Nanobody designs against the Legionella N-acetyltransferase ats1

An asparagine, set beside an aspartate on a strand, marked the site on ats1, an N-acetyltransferase from Legionella. Around it lay aromatic and aliphatic side chains and several loops bearing charged residues. The binder was a 121-residue nanobody, numbered sequentially like the target. All structures were computer models, and the outcomes were predicted from them rather than measured.

Target sequence, possibly one domain of the protein: MQKFVRAATVEDLDFIYSSLQEDLKEQGVLHRFSYSKEDFRKAIFCDNPLAFFLILIMNEQRAGFVNYTMDNRNFTVNFPSKNLYINDLYVKKSYRRMKGATLLMEKIKEIAIKNSCGRIEGFVLADNTVSLAFYQKYMRAKIISDGLHYMRLEVNPSSNAPT

Starting nanobody: QVQLVESGGGSVQAGGSLRLSCAASGVTDGIVLMGWFRQAPGKQREFVAAIRLPGGTTYYADSVKGRFTITRDNAKNTMYLQMDSLKPEDTAVYYCNALEKEIFRGYKPYWGQGTQVTVSS

Modelled complex:
């Protein structure tokens, strides 16, 4: 079974547009999504996109995505490097539990290192025990409950544990 | 802009009950989760309970399961935490929390100022 992750291109627009809506529907906030497909295209596939997307491919099918930014969200005076922030990680139901999230996160880690990001961060909803277990156990991220649960994976090679 | 105001804290003997309230204003239809966190002196803030919006599914930390009940009055934009069978280890400042989904940016948290709960032996 072939599975891999690649950067999104404009040819992925239909998939991303529909799959993000599926994700938002699962969260109960689809009604907040008001982008037309054309406005979505302009926002993502341009010189200065609002967020970047990676596509999970399984058996020649688009199976999921992760969208991320690189910014100074959660910046502190003691960590003056940019962070990679995960906004959404979504795997279609029929492809879940096939290590797709692991592949997405391994590519995210590669991108963070390549772009000199010091951390990978994202919020995890308190009720999402599957994602919490995934980040803690498999990715060895710290779960920080200062405010909300968020995961943090240090990406400095000298401070990262190989696992 | 969402604003959260906690009330109902106070002092109670072990085995007693308290009911916390969180009045929310400026709430948008983008709020996906509301909940309670607590922080005891010298400890990290910890999750207590949450309720999904919409749907109303509830979630509890193991340390409070069976003793605490989270509910919400949608008409009043008010969330409640009923705390029964209180123990001295429940002593903490309790914070109300809400999460708004931001398209392309994950979630934005909102916090109240906290209300003190003290449980004496």
């Amino acid at each position: 079974m072939q599975k891999f992750v690649r950067a999104a291109t404009v040819e992925d627009l239909d998939f991303i547009y529909s799959s993000l809506q599926e994700d938002l529907k699962e969260q109960g906030v689809l009604h907040r999504f008001s982008y037309s497909k054309e406005d979505f295209r302009k926002a993502i596939f341009c010189d200065n996109p609002l967020a970047f997307f990676l596509i999970l491919i399984m058996n020649e099918q688009r199976a999921g995505f992760v969208n991320y930014t690189m910014d100074n969200r959660n910046f502190t005076v003691n960590f003056p490097s940019k962070n990679l922030y995960i906004n959404d990680l979504y795997v279609k139901k029929s492809y879940r539990r096939m290590k797709g999230a692991t592949l997405l996160m391994e590519k995210i880690k590669e991108i963070a290192i390549k772009n000199s990001c010091g951390r990978i961060e994202g919020f995890v909803l308190a009720d999402n025990t599957v994602s919490l277990a995934f980040y803690q156990k498999y990715m060895r991220a710290k779960i920080i409950s200062d405010g909300l649960h968020y995961m943090r994976l240090e990406v400095n090679p000298s401070s990262n544990a190989p696992t | 802009q969402v604003q959260l105001v906690e009330s109902g804290g106070g002092s109670v003997q072990a085995g007693g009950s308290l009911r916390l309230s969180c009045a929310a204003s400026g709430v948008t239809d983008g709020i996906v989760l509301m909940g309670w966190f607590r922080q005891a002196p010298g400890k990290q803030r910890e999750f207590v309970a949450a309720i999904r919006l919409p749907g109303g599914t509830t979630y509890y930390a193991d340390s409070v399961k069976g003793r605490f009940t989270i509910t919400r009055d949608n008409a009043k934009n008010t969330m409640y935490l009923q705390m029964d069978s209180l123990k001295p280890e429940d002593t903490a400042v309790y914070y109300c929390n809400a999460l708004e989904k931001e398209i392309f940016r994950g979630y934005k948290p909102y916090w109240g100022q906290g209300t003190q709960v003290t449980v004496s032996s």

The starting nanobody could not be placed on the target with confidence. It served as the initial parent sequence, meaning the best so far, from which each design was made and against which it was judged.

The first design combined E100L and F104S in CDR3 and was predicted to weaken binding. It removed a negative charge and an aromatic ring together. Neither parent nor variant had a reliable pose, so no contact could explain the result.

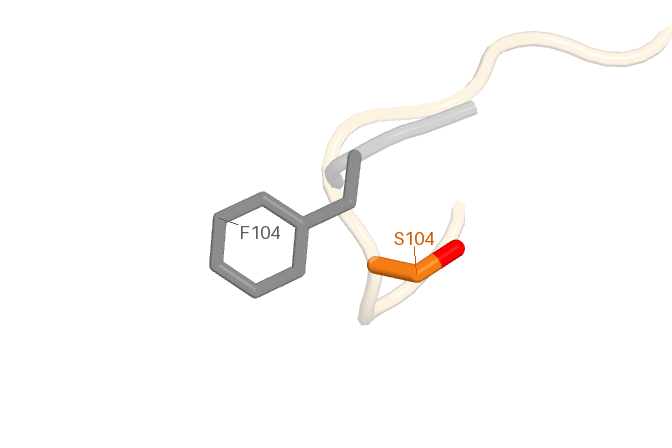
F104S, with the old binder laid onto the new pose and no target residue near enough to draw; close-ups show old side chains in gray, new ones in orange and target residues in blue. In every panel, a dashed line is a polar contact in that particular model; the text follows the consensus of the predictions, so the two can differ.

With R105W, also in CDR3, the nanobody was predicted to bind more weakly. A flexible cation became a bulky, neutral ring, and the placement stayed uncertain.

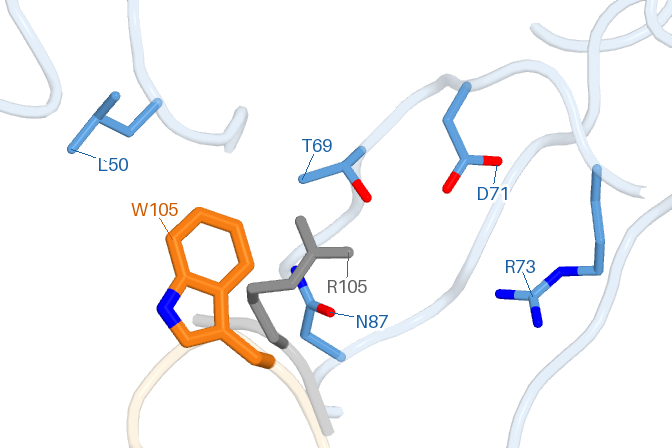
R105W with target Leu50, Thr69, Asp71, Arg73 and Asn87.

F104S alone was predicted to weaken binding. There was no dependable pose to inspect, but a large hydrophobic side chain may have mattered here, since serine offers little surface to bury.

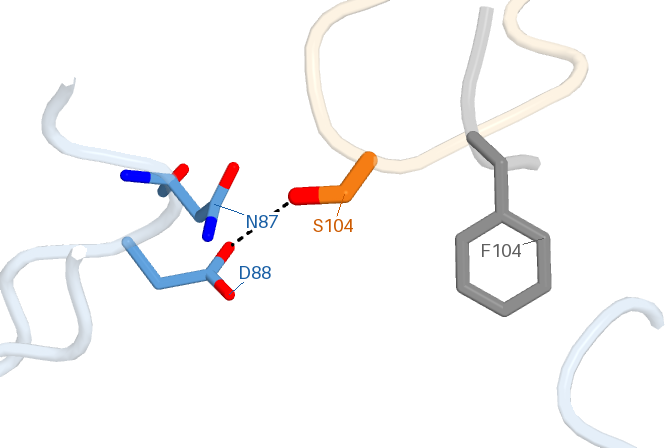
F104S with target Asn87 and Asp88, the old binder laid onto the new pose.

The CDR3 pair Y107N and P109T was expected to bind more weakly. Small polar residues replaced an aromatic ring and a backbone-stiffening proline, and the unsettled model could not tell their effects apart.

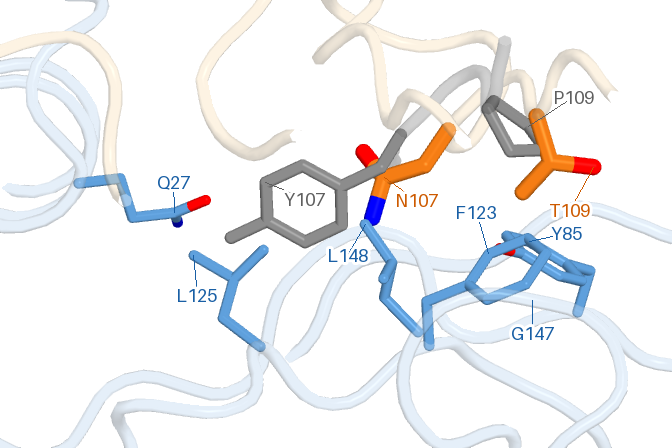
Y107N and P109T with target Gln27, Tyr85, Phe123, Leu125 and Leu148.

V32Y in CDR1, together with P109A, was predicted to weaken binding. Adding bulk to one loop while freeing the backbone of another left the pose unresolved.

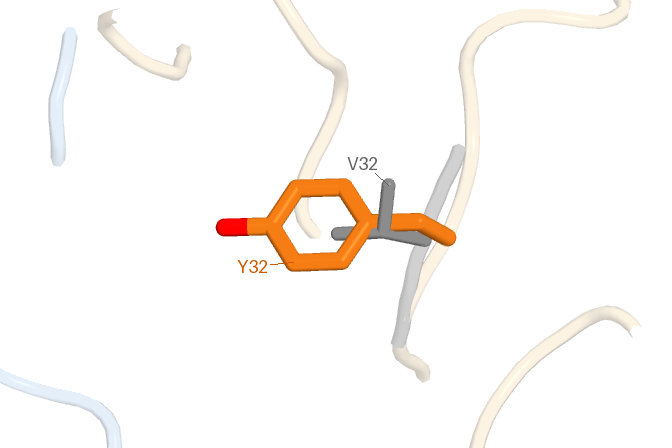
V32Y, the old binder laid onto the new pose, with no target residue near enough to draw.

For R105D with P109F, the prediction was weaker binding. These changes reversed a charge and added a ring in CDR3, with no trustworthy contacts to interpret.

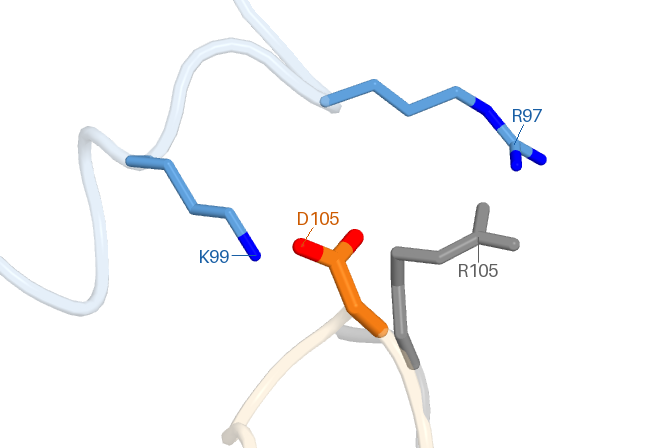
R105D with target Arg97 and Lys99, the old binder laid onto the new pose.

Y59N in CDR2 and I103V in CDR3 were together predicted to weaken binding. Both shrank a side chain, but without a firm placement the cause remained unknown.

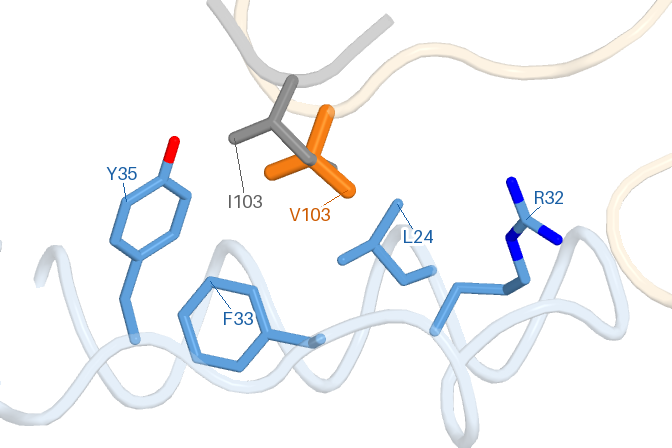
I103V with target Leu24, Arg32, Phe33 and Tyr35.

A50K, in CDR2, was predicted to strengthen binding greatly. The nanobody now took up a confident pose, in which its Lys50 hydrogen-bonded to His149 on a target loop. Lysine carries a donor at the end of a long, flexible chain, and probably reached a partner that alanine's methyl group could not. This design became the parent sequence.

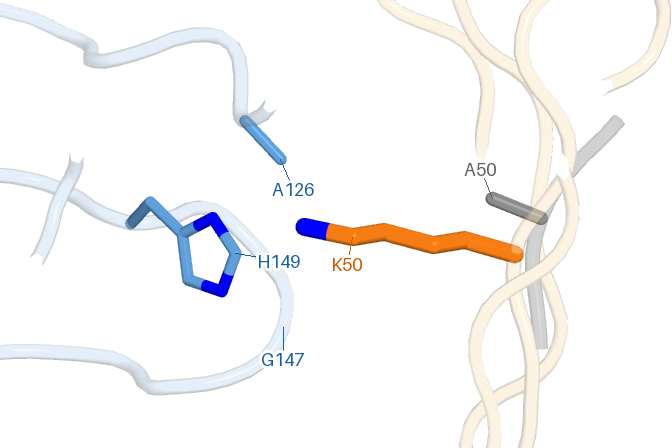
A50K with target Ala126, Gly147 and His149.

T57R in CDR2 and N97G at the base of CDR3 were predicted to bind more tightly as a pair. Binder Thr57 had made no lasting contact, whereas arginine grazed target Asp127. Glycine gave up the packing of binder Asn97 against target Leu148, and binder Tyr59 gained a hydrogen bond to Asp127. A positive charge near that acid may have helped, as may the room left by glycine, but neither change was tested alone. Both were carried forward.

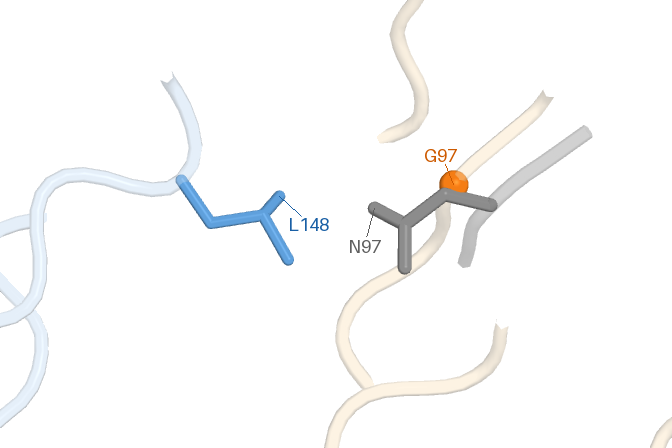
N97G with target Leu148.

G30D in CDR1 with G106T in CDR3 was predicted to weaken binding severely, and the pose became unreliable. Binder Gly30 had lightly brushed target Val29 and Arg32, while the backbone of binder Gly106 had hydrogen-bonded to target Asn87. Glycine permits close approaches and unusual backbone angles, so either new side chain could have disrupted the fit.

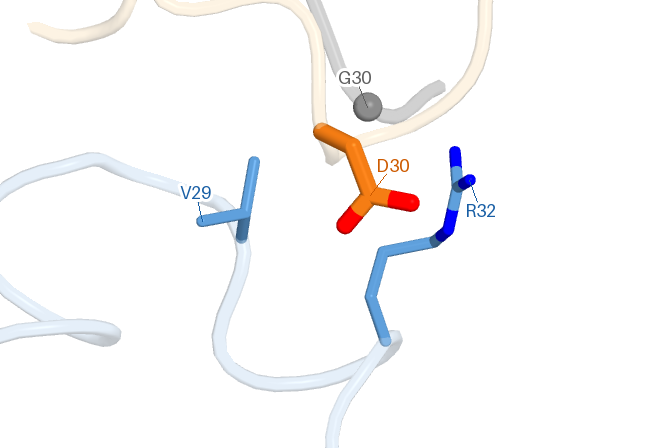
G30D with target Val29 and Arg32, the variant laid onto the earlier design's pose.

The reversion K50A was predicted to bind far more weakly. The hydrogen bond to target His149 vanished, and alanine made no stable contact in its place. Binder Val32 and Pro54 also lost their packing on target Val29 and Gln27. CDR3 found new contacts with target Leu20, Gln27 and Leu125, which apparently did not compensate. The lysine thus seemed to hold the wider interface in position.

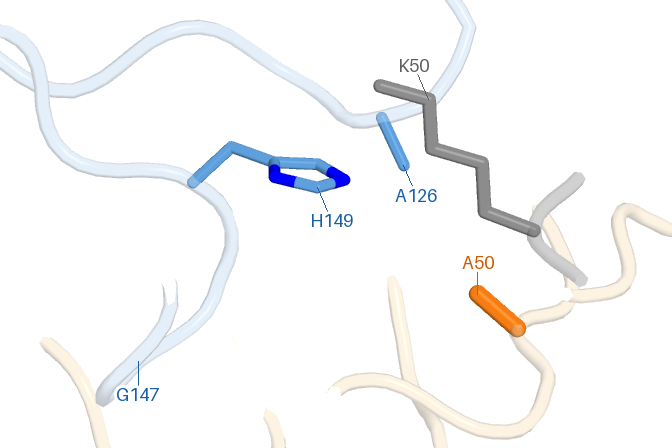
K50A with target Ala126, Gly147 and His149.

P54A in CDR2 and F104L in CDR3 were together predicted to strengthen binding. Alanine kept the proline's packing on target Gln27 but no longer met Gly28. Leucine, like phenylalanine, lay against target Tyr35, Phe40, Ile44 and Phe53 and kept the backbone hydrogen bond to Asn87, though it no longer reached Leu50 or Ala51. Binder Ile103 gained packing on target Arg32 and Tyr35, and binder Trp111 on target Gly147. A smaller residue that, unlike serine, was still hydrophobic may have let the loop settle, although the credit could not be divided between the changes. This design became the parent sequence.

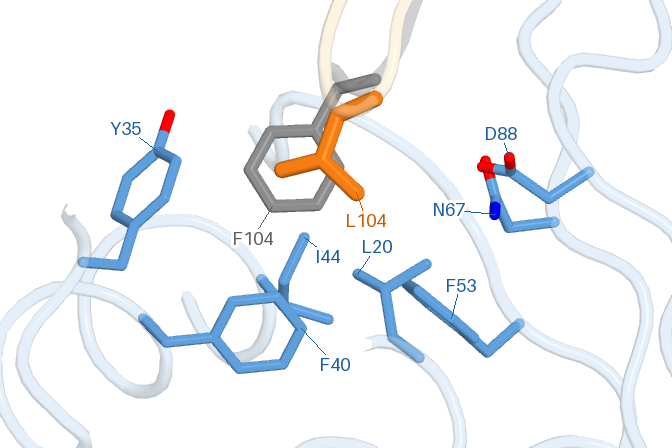
F104L with target Leu20, Tyr35, Phe40, Ile44 and Phe53.

Y59K was predicted to leave binding about the same. The tyrosine had packed against and hydrogen-bonded to target Asp127, while lysine only skimmed target Ala126 and Thr129. Binder Arg52 gained packing on target Leu125, and binder Arg105 lost a backbone hydrogen bond to target Arg73. The tyrosine's contacts appeared dispensable, and the parent sequence was kept.

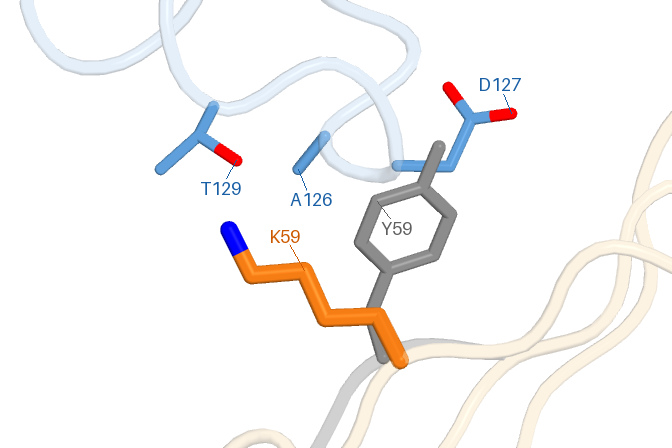
Y59K with target Ala126, Asp127 and Thr129.

R105S with P109I was predicted to bind more weakly. Binder Arg105 had formed a salt bridge with target Asp71 and a backbone hydrogen bond to target Arg73, despite the nearby like charge. Serine made only faint contact with target Asn87. Isoleucine kept the proline's packing on target Phe123 and added Leu148. Elsewhere, binder Phe47 and Lys50 shifted from target His149 to Gly147, binder Asp29 lost a hydrogen bond to target His31, and binder Arg52 met target Leu125. Losing the salt bridge was a plausible cost, since tryptophan and aspartate would also lack it, but the isoleucine and the shifted contacts could have contributed.

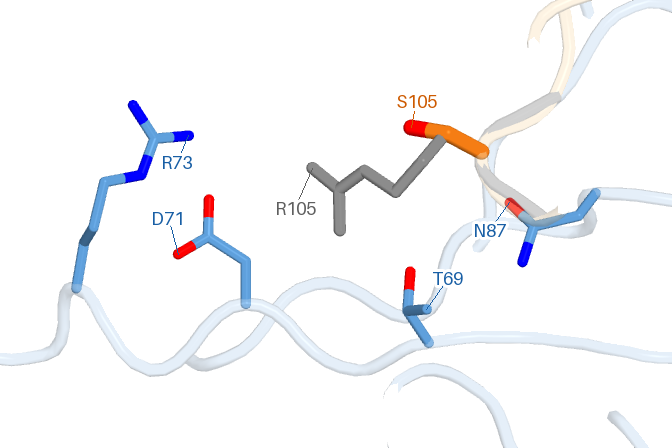
R105S with target Thr69, Asp71, Arg73 and Asn87.

T28I, in CDR1, made no clear difference to predicted binding. Neither side chain kept contact with the target, so the added hydrophobic surface probably had nothing to cover. Binder Trp111 gained a hydrogen bond to the backbone of target Asp146, but the parent sequence stayed.

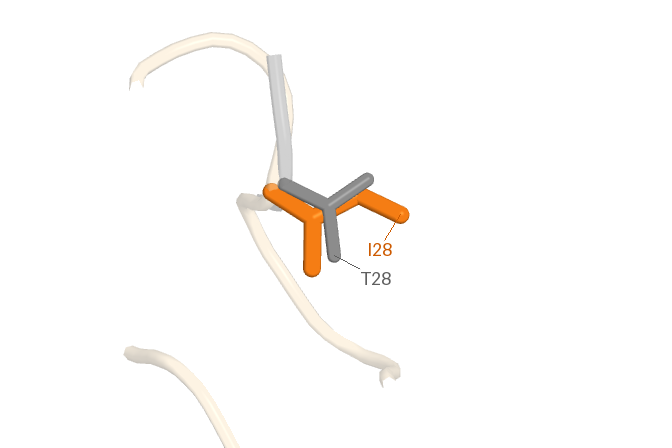
T28I, with no target residue near enough to draw.

Combining T28I and Y59K was predicted to leave binding essentially unchanged. Binder position 28 stayed clear of the target, lysine gave up the tyrosine's hold on target Asp127 without a steady replacement, and binder Ile103 lost its packing on target Tyr35. The design was not carried forward.

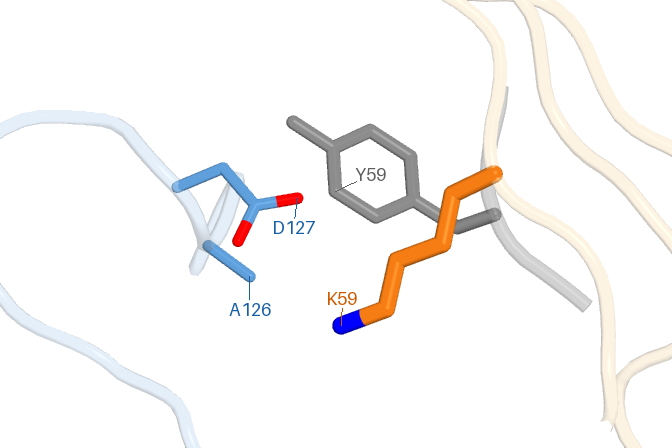
Y59K with target Ala126 and Asp127.

G106F was predicted to weaken binding sharply. The glycine's backbone had hydrogen-bonded to target Asn87, and with phenylalanine the nanobody could no longer be placed reliably. Together with the earlier design containing threonine here, this suggested that the loop had little room for a side chain or needed glycine's backbone freedom.

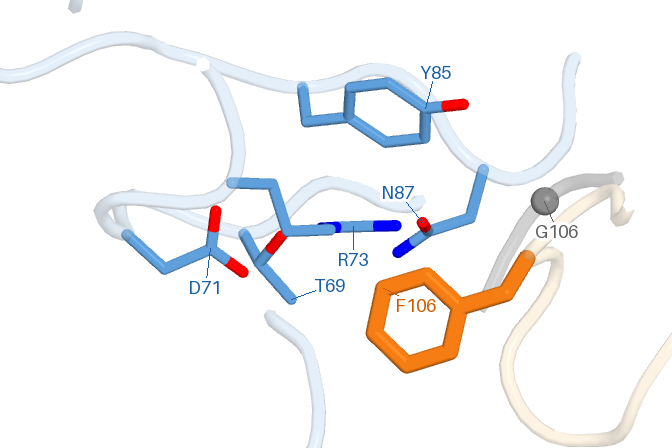
G106F with target Thr69, Asp71, Arg73, Tyr85 and Asn87, the variant laid onto the earlier design's pose.

The best design overall carried A50K, P54A, T57R, N97G and F104L. It had a confidently modelled interface and was predicted to bind far more tightly than the starting nanobody.

Final sequence: QVQLVESGGGSVQAGGSLRLSCAASGVTDGIVLMGWFRQAPGKQREFVAKIRLAGGRTYYADSVKGRFTITRDNAKNTMYLQMDSLKPEDTAVYYCGALEKEILRGYKPYWGQGTQVTVSS

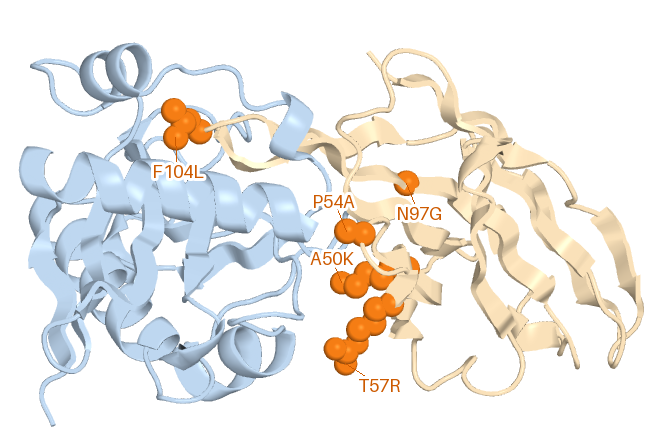
The final complex, with the target in pale blue, the binder in pale orange and side chains that differ from the start as orange spheres.

Against this target, the predictions most clearly favored lysine at binder position 50, reaching target His149, and glycine at 106, with its backbone against target Asn87. They also favored a hydrophobic residue such as leucine at 104 for the pocket of target Tyr35, Phe40, Ile44 and Phe53, and arginine at 105 facing target Asp71.

The modelled interface further relied on binder Ile103 against target Leu24 and Phe33, and on binder Leu99, Tyr107, Pro109 and Trp111 covering the patch of target Phe123, Leu125 and Leu148. Opposite charges paired binder Asp29 and Glu100 with target Arg32, binder Lys101 with target Asp88, and binder Arg52 with target Asp127, though none of these positions was varied alone. Binder positions 28 and 59 tolerated the changes tried on the final design. The predictions argued against alanine at 50, a small polar residue at 104, removing the positive charge at 105 and adding bulk at 106.